The target is a DUF2087 domain-containing protein from an unclassified Sphingopyxis, and the sequence used may represent a single domain of it. Its site is mostly helical, with a hydrophobic patch bordered by charged side chains.

Target sequence: MVRSGPAALFGRLSTLLRNIAPGTNRNDQVMALIAACISEGVVTKREIIAVTGLLGFKRYHVTQHLDYGVGHDRASGLWRRNRDGSYSLFA

The starting binder is a 117-residue nanobody: QVQLQESGGGLVQPGGSLRLSCAASGSISSIDFAGWYRQAPGKQREPVAISISESRTLYAEPVKGRFTISRDNAQNKVYLQMNSLKPEDTAVYYCWLEFVGSDGSSWGQGTQVTVSS

Predicted structure:
């Protein structure tokens, strides 16, 4: 299996930010970045905060949106918070 | 307030090496996260490397295998060892730090790296 892994994640996240239309709401950018992190295996709050922080997003802003996106299913949220403190996208 | 000072940049031939350093001073706690960005003229700033912890590091694909981020938490210093340098690595390199208990990040003023034959 060719693993893009966390190192390739920086490239994909940077490309995501470049390809989001100018003027896209910062809240929407944060939500997209968090989802991208989770989908690529960056799944703990600490890791997500670190990666998005390097991309220019503040810890408080990221934490707030990570918490806001939590739900029980696709209708109620963007991701779930697992018992071990990690986050998963809904299938 | 926290002051960051990058050093170690310069002019180097392709295939050469440089070691960048970032020293933090001021009213600071321990380093939580550390990272490096770079920006070439006319291009957007891009992430280079991040140290999430002493054992968890991530690198941008163009530098993987060539660059190594490290840190000295006791001295509040962060390093970027750059090997096998290419002209494409020419940029101003910026240190980024976030400290435990801090609400914000700190950025340095940058150090120029020029790789030219």
């Amino acid at each position: 299996m060719v693993r893009s892994g966390p190192a390739a994640l920086f490239g994909r996240l940077s490309t995501l930010l470049r390809n989001i239309a100018p003027g896209t709401n910062r809240n929407d950018q944060v939500m997209a970045l968090i989802a991208a992190c989770i989908s690529e295996g960056v799944v703990t709050k600490r890791e997500i905060i670190a990666v998005t922080g390097l991309l220019g997003f503040k810890r408080y802003h990221v934490t707030q949106h990570l918490d806001y996106g939590v739900g029980h299913d696709r209708a109620s949220g963007l991701w779930r918070r697992n018992r071990d403190g990690s986050y998963s996208l809904f299938a | 307030q926290v002051q960051l000072q990058e050093s170690g940049g310069g002019l180097v031939q392709p295939g050469g090496s440089l070691r960048l350093s970032c020293a933090a001073s001021g009213s600071i706690s321990s380093i939580d996260f550390a990272g490096w960005y770079r920006q070439a003229p006319g291009k957007q700033r891009e992430p280079v490397a991040i140290s999430i912890s002493e054992s968890r590091t991530l690198y941008a694909e163009p530098v993987k295998g060539r660059f190594t981020i490290s840190r000295d938490n006791a001295q509040n210093k962060v390093y970027l060892q750059m090997n096998s340098l290419k002209p494409e690595d020419t940029a101003v390199y910026y240190c980024w730090l976030e400290f435990v208990g801090s609400d914000g990040s700190s950025w340095g003023q940058g150090t120029q790296v020029t790789v030219s034959s």

All structures and binding outcomes described here are computed predictions, not measurements. Residues are numbered sequentially along each chain, without an antibody numbering scheme.

Initially, binder F33, P47, I50, L58 and W96 cover the patch around target F10, A50 and L54. Binder D32, R56 and E98 form salt bridges nearby. Each step modifies the parent, meaning the best design so far.

Step 1 makes the change L58W in CDR2, where the leucine rests against target P6 and F10. The variant ranks far worse, and the parent is kept. No reliable complex emerges, so the cause is uncertain, but the indole may be too bulky for this position.

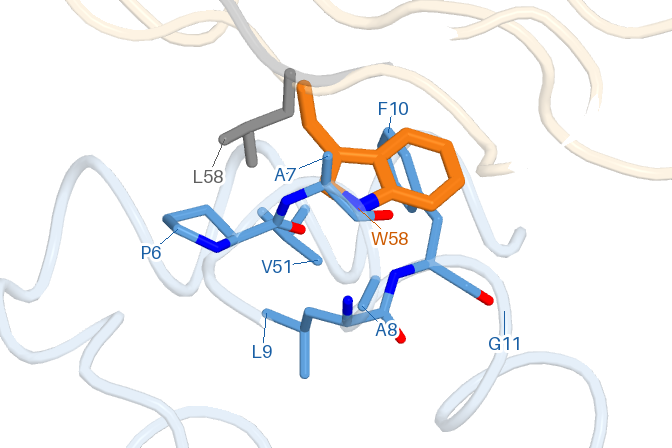
L58W is overlaid on the parent's pose near target P6 and F10, with the old side chain gray, the new one orange and target residues blue. Each close-up shows one of several predicted models, with close polar atoms joined by dashes; the text counts only contacts that most of the models share.

Step 2 introduces I50L in CDR2, at a residue touching target F10, A50 and L54. This is predicted to improve binding, and the variant becomes the parent. Leucine keeps those partners and adds target V51, suggesting that branching farther from the backbone fits the patch better. Elsewhere, binder D103 gains packing and a hydrogen bond with target Y60. Target R46 loses a backbone hydrogen bond with binder D32, but is no longer close to the like-charged binder R71.

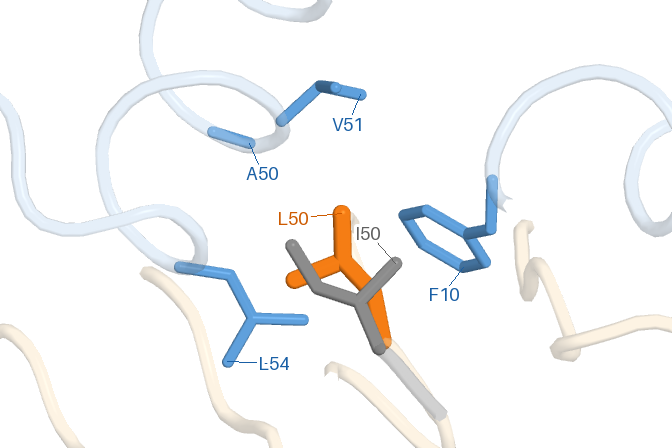
I50L is shown with target F10, A50, V51 and L54.

Step 3 combines D32N/F33K/R56I/D103N. In the parent, D32 pairs with target R46 and R59, F33 lies on target R46, I49 and A50, R56 pairs with target E47, and D103 contacts target Y60. The combination ranks far worse and is discarded. Its placement is unresolved. Removing acids while putting a lysine beside target arginines is plausibly unfavorable, although no single change can be blamed.

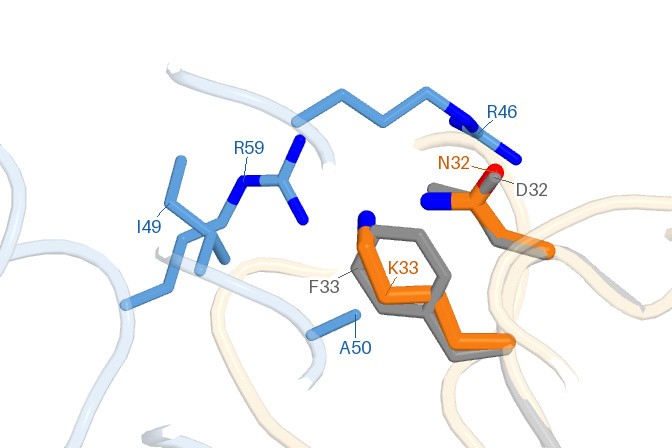
F33K and D32N are overlaid on the parent's pose beside target R46, I49, A50 and R59.

Step 4 applies D32E/R56N/S102D/G104D. Binder D32 forms salt bridges with target R46 and R59, as binder R56 does with target E47, while S102 and G104 in CDR3 have no stable partners. The variant is predicted to bind more tightly, and all four changes are carried forward. Binder E32 retains the arginine pairing and D104 gains a salt bridge to target K58. Binder N56 only grazes target E47, binder D102 makes no steady contact, and binder D103 releases target Y60. Added negative charge probably suits the basic edge of the site, but the individual contributions are not separated.

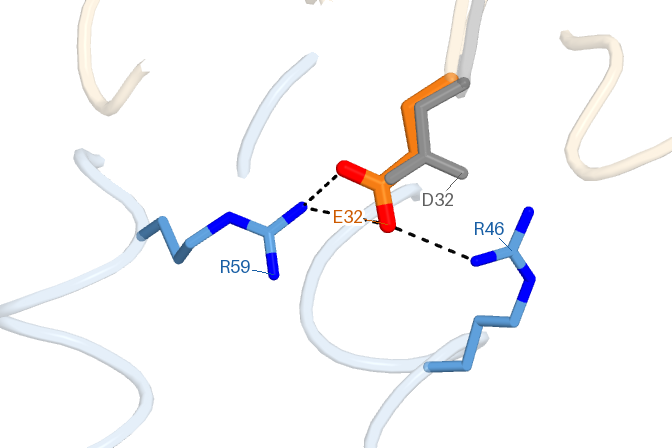
D32E is shown with target R46 and R59.

Step 5 tests F33L/L50M/L58I/D103E. Binder F33 sits on target R46, I49 and A50, binder L50 and L58 share target F10, and binder D103 brushes target R59. Predicted binding is greatly impaired, so the parent stands. No dependable pose is available to interpret. Since each change preserves chemical class, side-chain shape appears to matter at one or more of these positions.

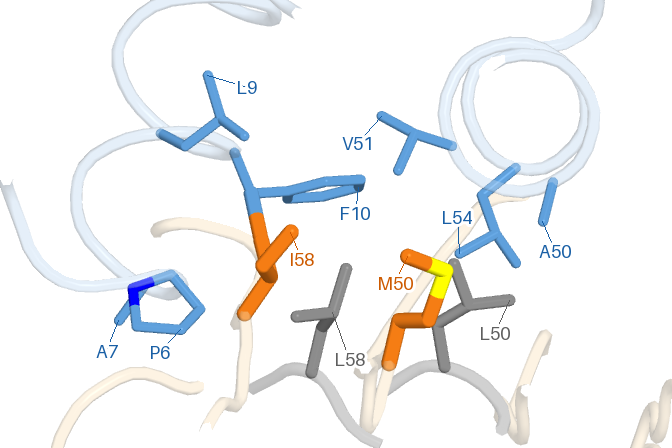
L50M and L58I appear with target P6, F10, A50, V51 and L54.

Step 6 makes L50I/N56S/E98Q/D104G. Binder L50 occupies the hydrophobic patch, N56 lies at the margin of target E47, and binder E98 and D104 pair with target R59 and K58, respectively. The set ranks far worse and is dropped. Those salt bridges disappear, along with the contacts from position 50 to target V51 and from position 56 to target E47. These losses likely outweigh new packing of binder A60 on target F10 and a hydrogen bond from binder D103 to the target R59 backbone.

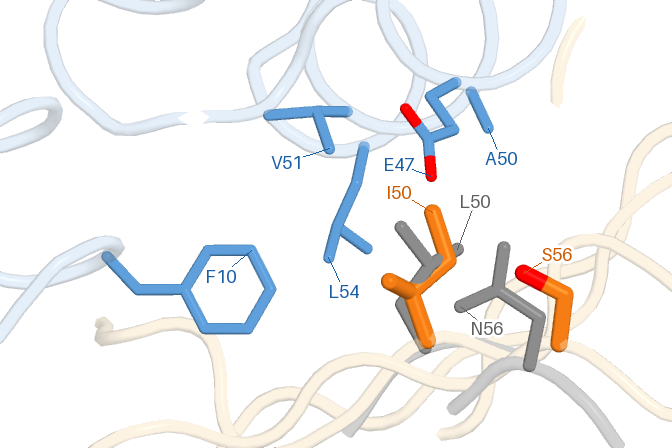
L50I and N56S appear with target F10, E47, A50, V51 and L54.

Step 7 introduces F33I alone, replacing the CDR1 ring that lies across target R46, I49 and A50. The variant is predicted to bind much more weakly and is not retained. It has no well-defined pose, but a branched aliphatic group may be unable to cover the helix as the flat ring does.

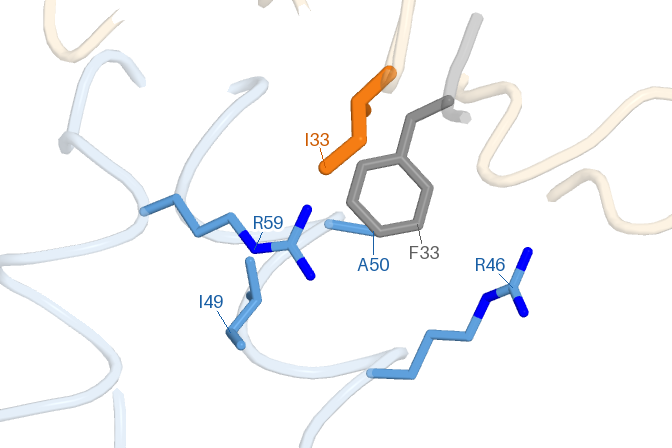
F33I is shown with target R46, I49, A50 and R59.

Step 8 tries F33V at the same contact with target R46, I49 and A50. It ranks far below the parent, which stays. The binder cannot be placed reliably, and valine presumably offers too little reach to replace the ring.

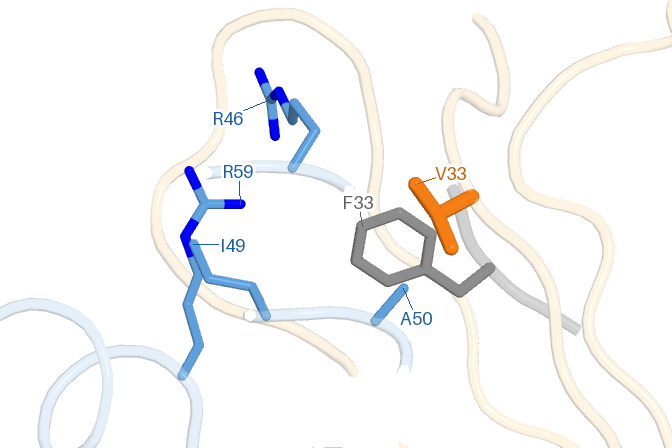
F33V is shown with target R46, I49, A50 and R59.

Step 9 substitutes a larger aromatic group, F33W, for the phenyl ring on that target helix. This is predicted to impair binding severely, and phenylalanine remains. The new contacts cannot be assigned. Aromatic character alone seems insufficient, perhaps because the indole exceeds the available space.

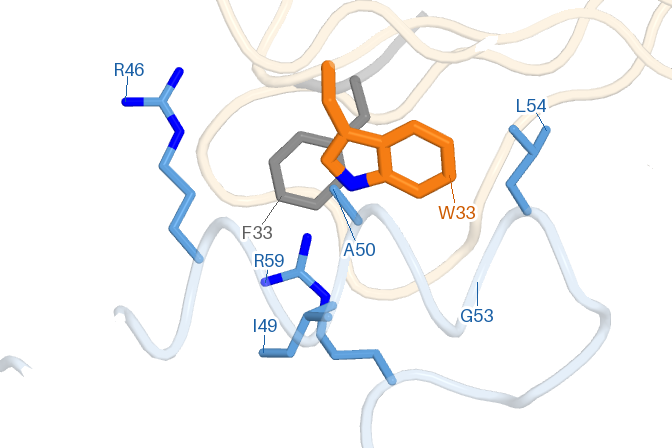
F33W is shown with target R46, I49, A50, G53, L54 and R59.

Step 10 makes E98M in CDR3, replacing an acid that forms a salt bridge with target R59. The variant ranks better and becomes the parent. Methionine lies against that arginine, and binder F99 and D102 gain backbone hydrogen bonds to it. Binder W96 also gains a hydrogen bond to the target G53 backbone. A flexible nonpolar chain may suit the arginine's aliphatic stem and help the loop settle, while binder E32 still supplies a countercharge.

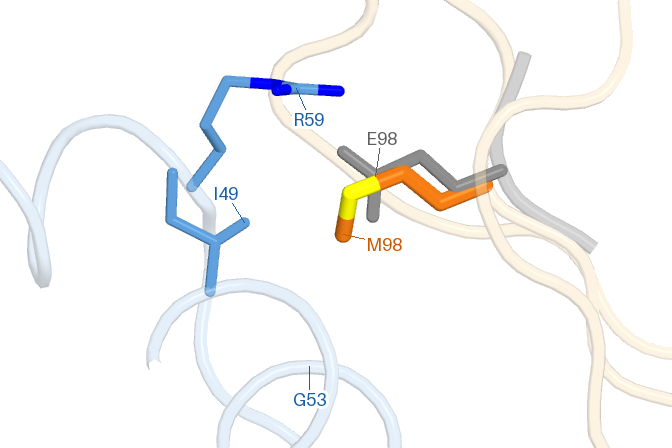
E98M is shown with target I49, G53 and R59.

Step 11 introduces F99N, at a CDR3 residue whose backbone hydrogen-bonds to target R59. Predicted binding is essentially unchanged, and the parent keeps F99. Asparagine makes the same bond, consistent with a contact that depends little on the side chain.

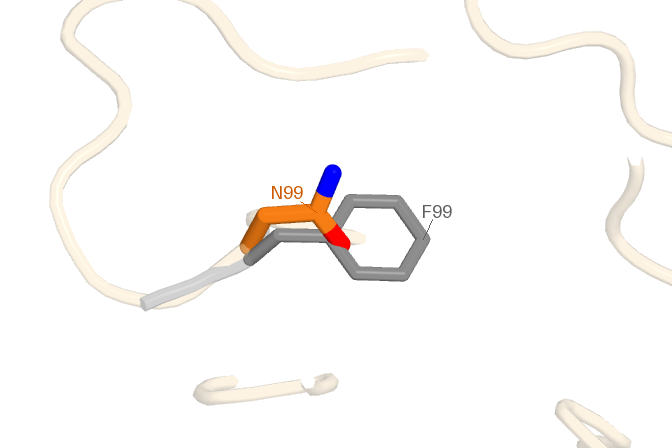
F99N is shown with no target residue near enough to be drawn.

Step 12 combines F33L/I52V/W96M/D103M. Binder F33 and I52 both meet target R46 and A50, and binder W96 covers target G53 and L54. In this parent, D103 rests against target K58 and Y60 and hydrogen-bonds to the backbone of target R59 and Y60. The variant ranks far worse and is set aside, with no trustworthy pose. Smaller hydrophobic groups and loss of the aspartate's hydrogen bonding could both contribute.

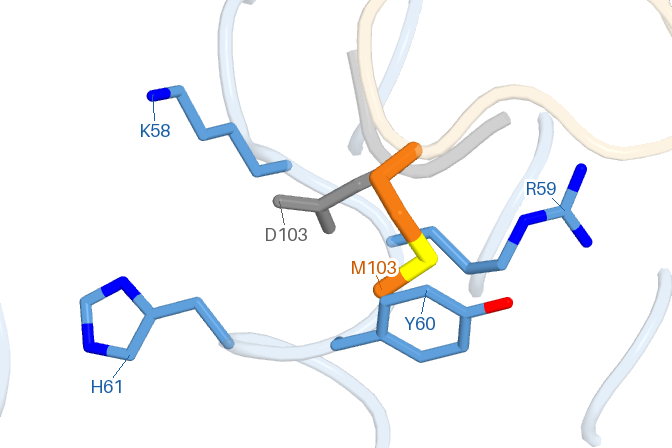
D103M is overlaid on the parent's pose beside target K58, R59, Y60 and H61.

Step 13 applies L50Y/L58S/W96F/M98E. The binder leucines share target F10, W96 contacts target G53 and L54, and M98 lies along target R59. Much weaker binding is predicted, leaving the parent in place. The bound geometry is uncertain. Tyrosine may crowd the patch while serine and phenylalanine cover less of it, and M98E reverses an earlier gain.

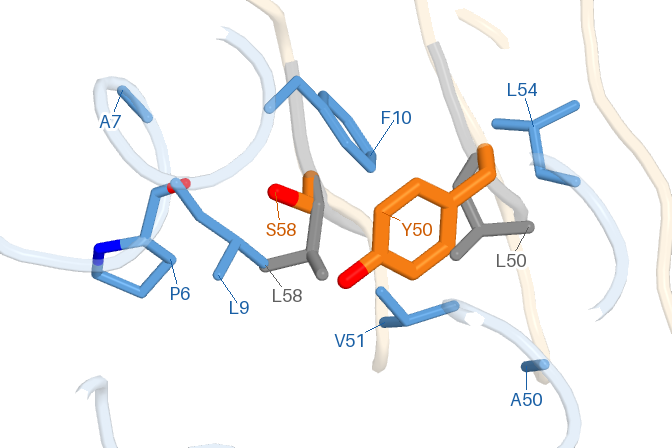
L50Y and L58S are overlaid on the parent's pose near target P6, F10, A50, V51 and L54.

Step 14 tests L50I/F99Y/D102E/D103Y. Binder L50 reaches target V51 within the patch, the backbones of binder F99 and D102 bond to target R59, and binder D103 engages target K58 through Y60. The set ranks far worse and is not adopted. Binder I50 loses target V51, E102 scarcely meets target R59, and Y103 retains only packing with target Y60. Binder Y99 preserves its backbone bond, and W96 gains contact with target A50. Poorer fit at position 50 and lost CDR3 hydrogen bonds are both likely causes.

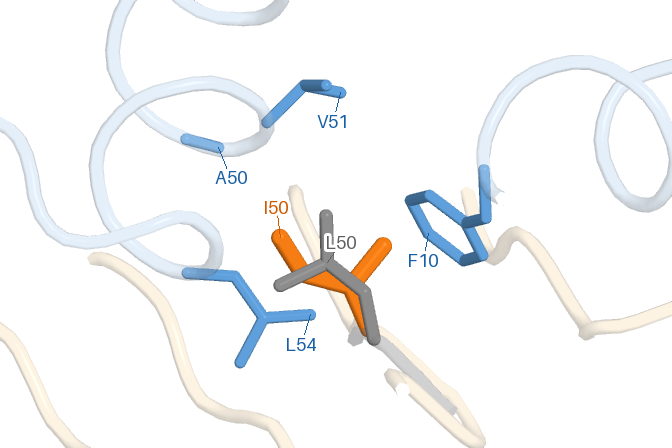
L50I is shown with target F10, A50, V51 and L54.

Step 15 makes G35K/Y59F/D102K/S105T. Binder G35 lightly touches target L54, as Y59 does target A7 and F10, and S105 target G53. Binder D102 bonds through its backbone to target R59. Together the changes are predicted to impair binding greatly, and none is kept. Without a settled pose the reason is tentative: K35 may lack room, and both lysines bring positive charge toward a basic site.

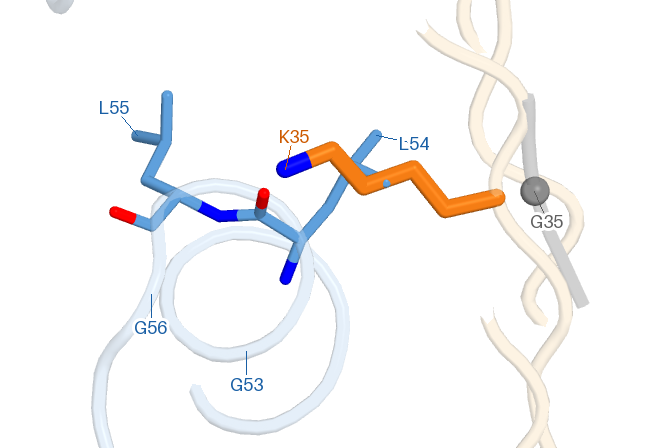
G35K is overlaid on the parent's pose beside target G53, L54, L55 and G56.

Step 16 introduces G35S/L50P/F99Y/D103L. Binder G35 borders target L54, L50 sits on the hydrophobic patch, and F99 and D103 hydrogen-bond with target R59. The variant ranks far worse and is discarded. No clear binding mode results. Proline may distort the binder's strand, and leucine cannot reproduce the aspartate's side-chain hydrogen bonds.

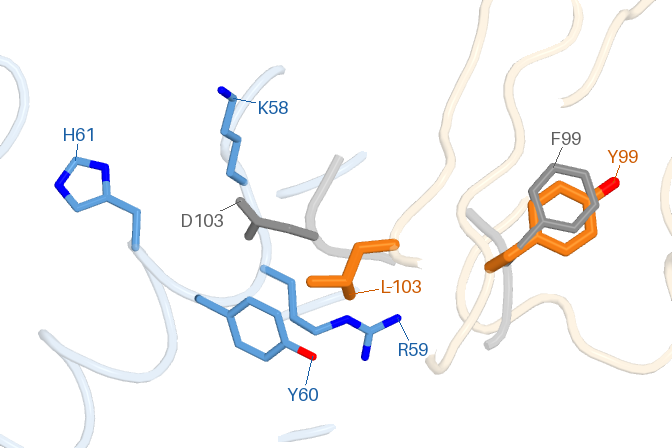
D103L and F99Y are overlaid on the parent's pose with target K58, R59, Y60 and H61.

Step 17 combines E32Y/F33Y/L50N/D103Y. Binder E32 pairs with target R46 and R59, binder F33 and L50 share target A50, and binder D103 contacts target K58 through Y60. The design is predicted to bind far more weakly, so the parent continues. Its contacts are undetermined, but removing acids and placing an amide on the nonpolar patch are plausible costs.

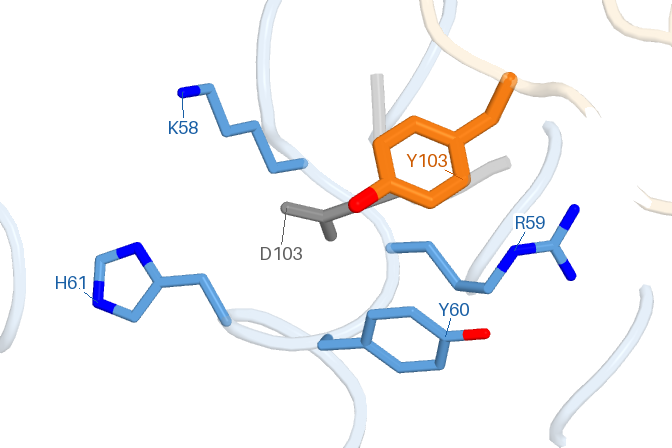
D103Y is overlaid on the parent's pose beside target K58, R59, Y60 and H61.

Step 18 applies E32Y/L50A/W96F/D103Y. Both binder acids engage target R59, while binder L50 and W96 both touch target L54. This variant ranks far worse and is dropped, with no credible placement on the target. Keeping binder F33 is evidently not enough, possibly because charge pairing and hydrophobic coverage are reduced together.

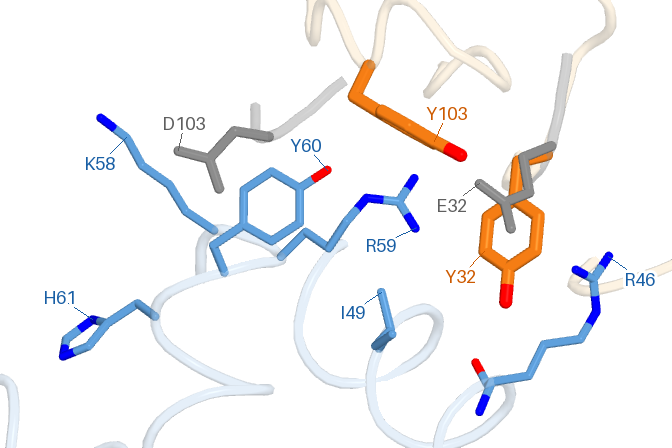
D103Y and E32Y are overlaid on the parent's pose near target R46, K58, R59 and Y60.

Step 19 makes F33L alone, at the ring contacting target R46, I49 and A50. A large loss of binding is predicted, and the parent is retained. Of those partners, leucine reaches only A50. Binder F99 also loses its bond to target R59, and binder D103 loses its packing on target K58 and a hydrogen bond to the target R59 backbone. The phenyl ring may therefore help position CDR3 as well as cover the helix.

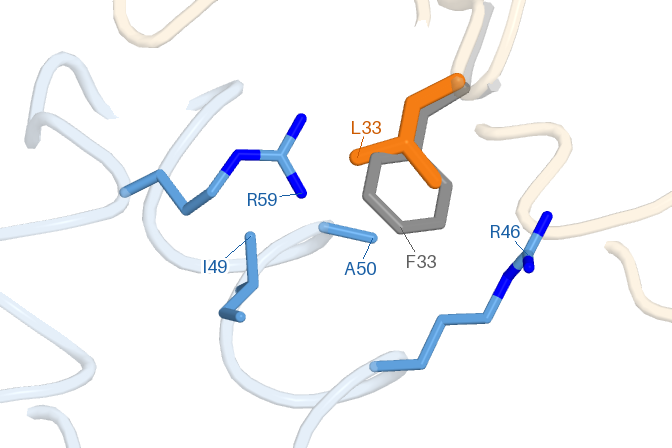
F33L is shown with target R46, I49, A50 and R59.

The best design overall comes from step 10 and carries D32E/I50L/R56N/E98M/S102D/G104D. It ranks far better than the starting nanobody, and its interface is predicted with confidence.

Final sequence: QVQLQESGGGLVQPGGSLRLSCAASGSISSIEFAGWYRQAPGKQREPVALSISESNTLYAEPVKGRFTISRDNAQNKVYLQMNSLKPEDTAVYYCWLMFVGDDDSSWGQGTQVTVSS

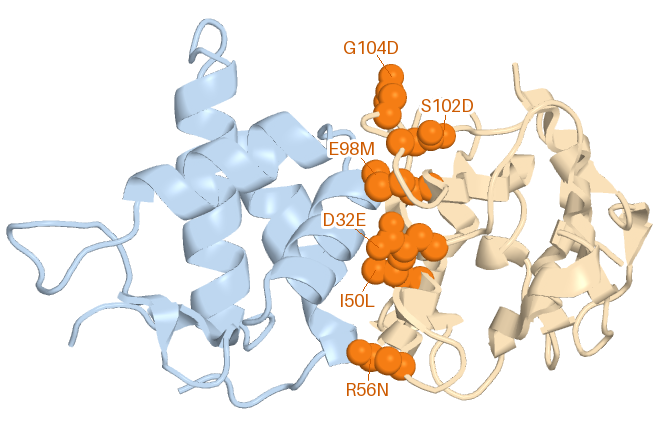
The final complex shows the target in pale blue and the binder in pale orange, with side chains that differ from the start as orange spheres.

For this target, the predictions favor a closely fitted hydrophobic center. Binder position 33 prefers phenylalanine across target R46, I49 and A50, since isoleucine, valine, leucine and tryptophan each rank far worse. Position 50 prefers leucine to isoleucine against target F10, A50, V51 and L54, and position 58 prefers leucine to tryptophan beside target P6 and F10. Binder P47, I52 and W96 complete this surface, although none is tested alone.

Along the basic edge, the predictions favor an acidic binder surface, with E32 pairing with target R46 and R59, and binder D103 and D104 beside target K58. Support for these acids comes only from combined changes. Binder position 98 does better with methionine against target R59 than with a salt-bridging glutamate, and position 99, which contacts through its backbone, accepts either phenylalanine or asparagine. The predictions argue against resizing the central hydrophobic side chains and, less directly, against making them polar, replacing binder D103 or adding lysines near the target's basic residues.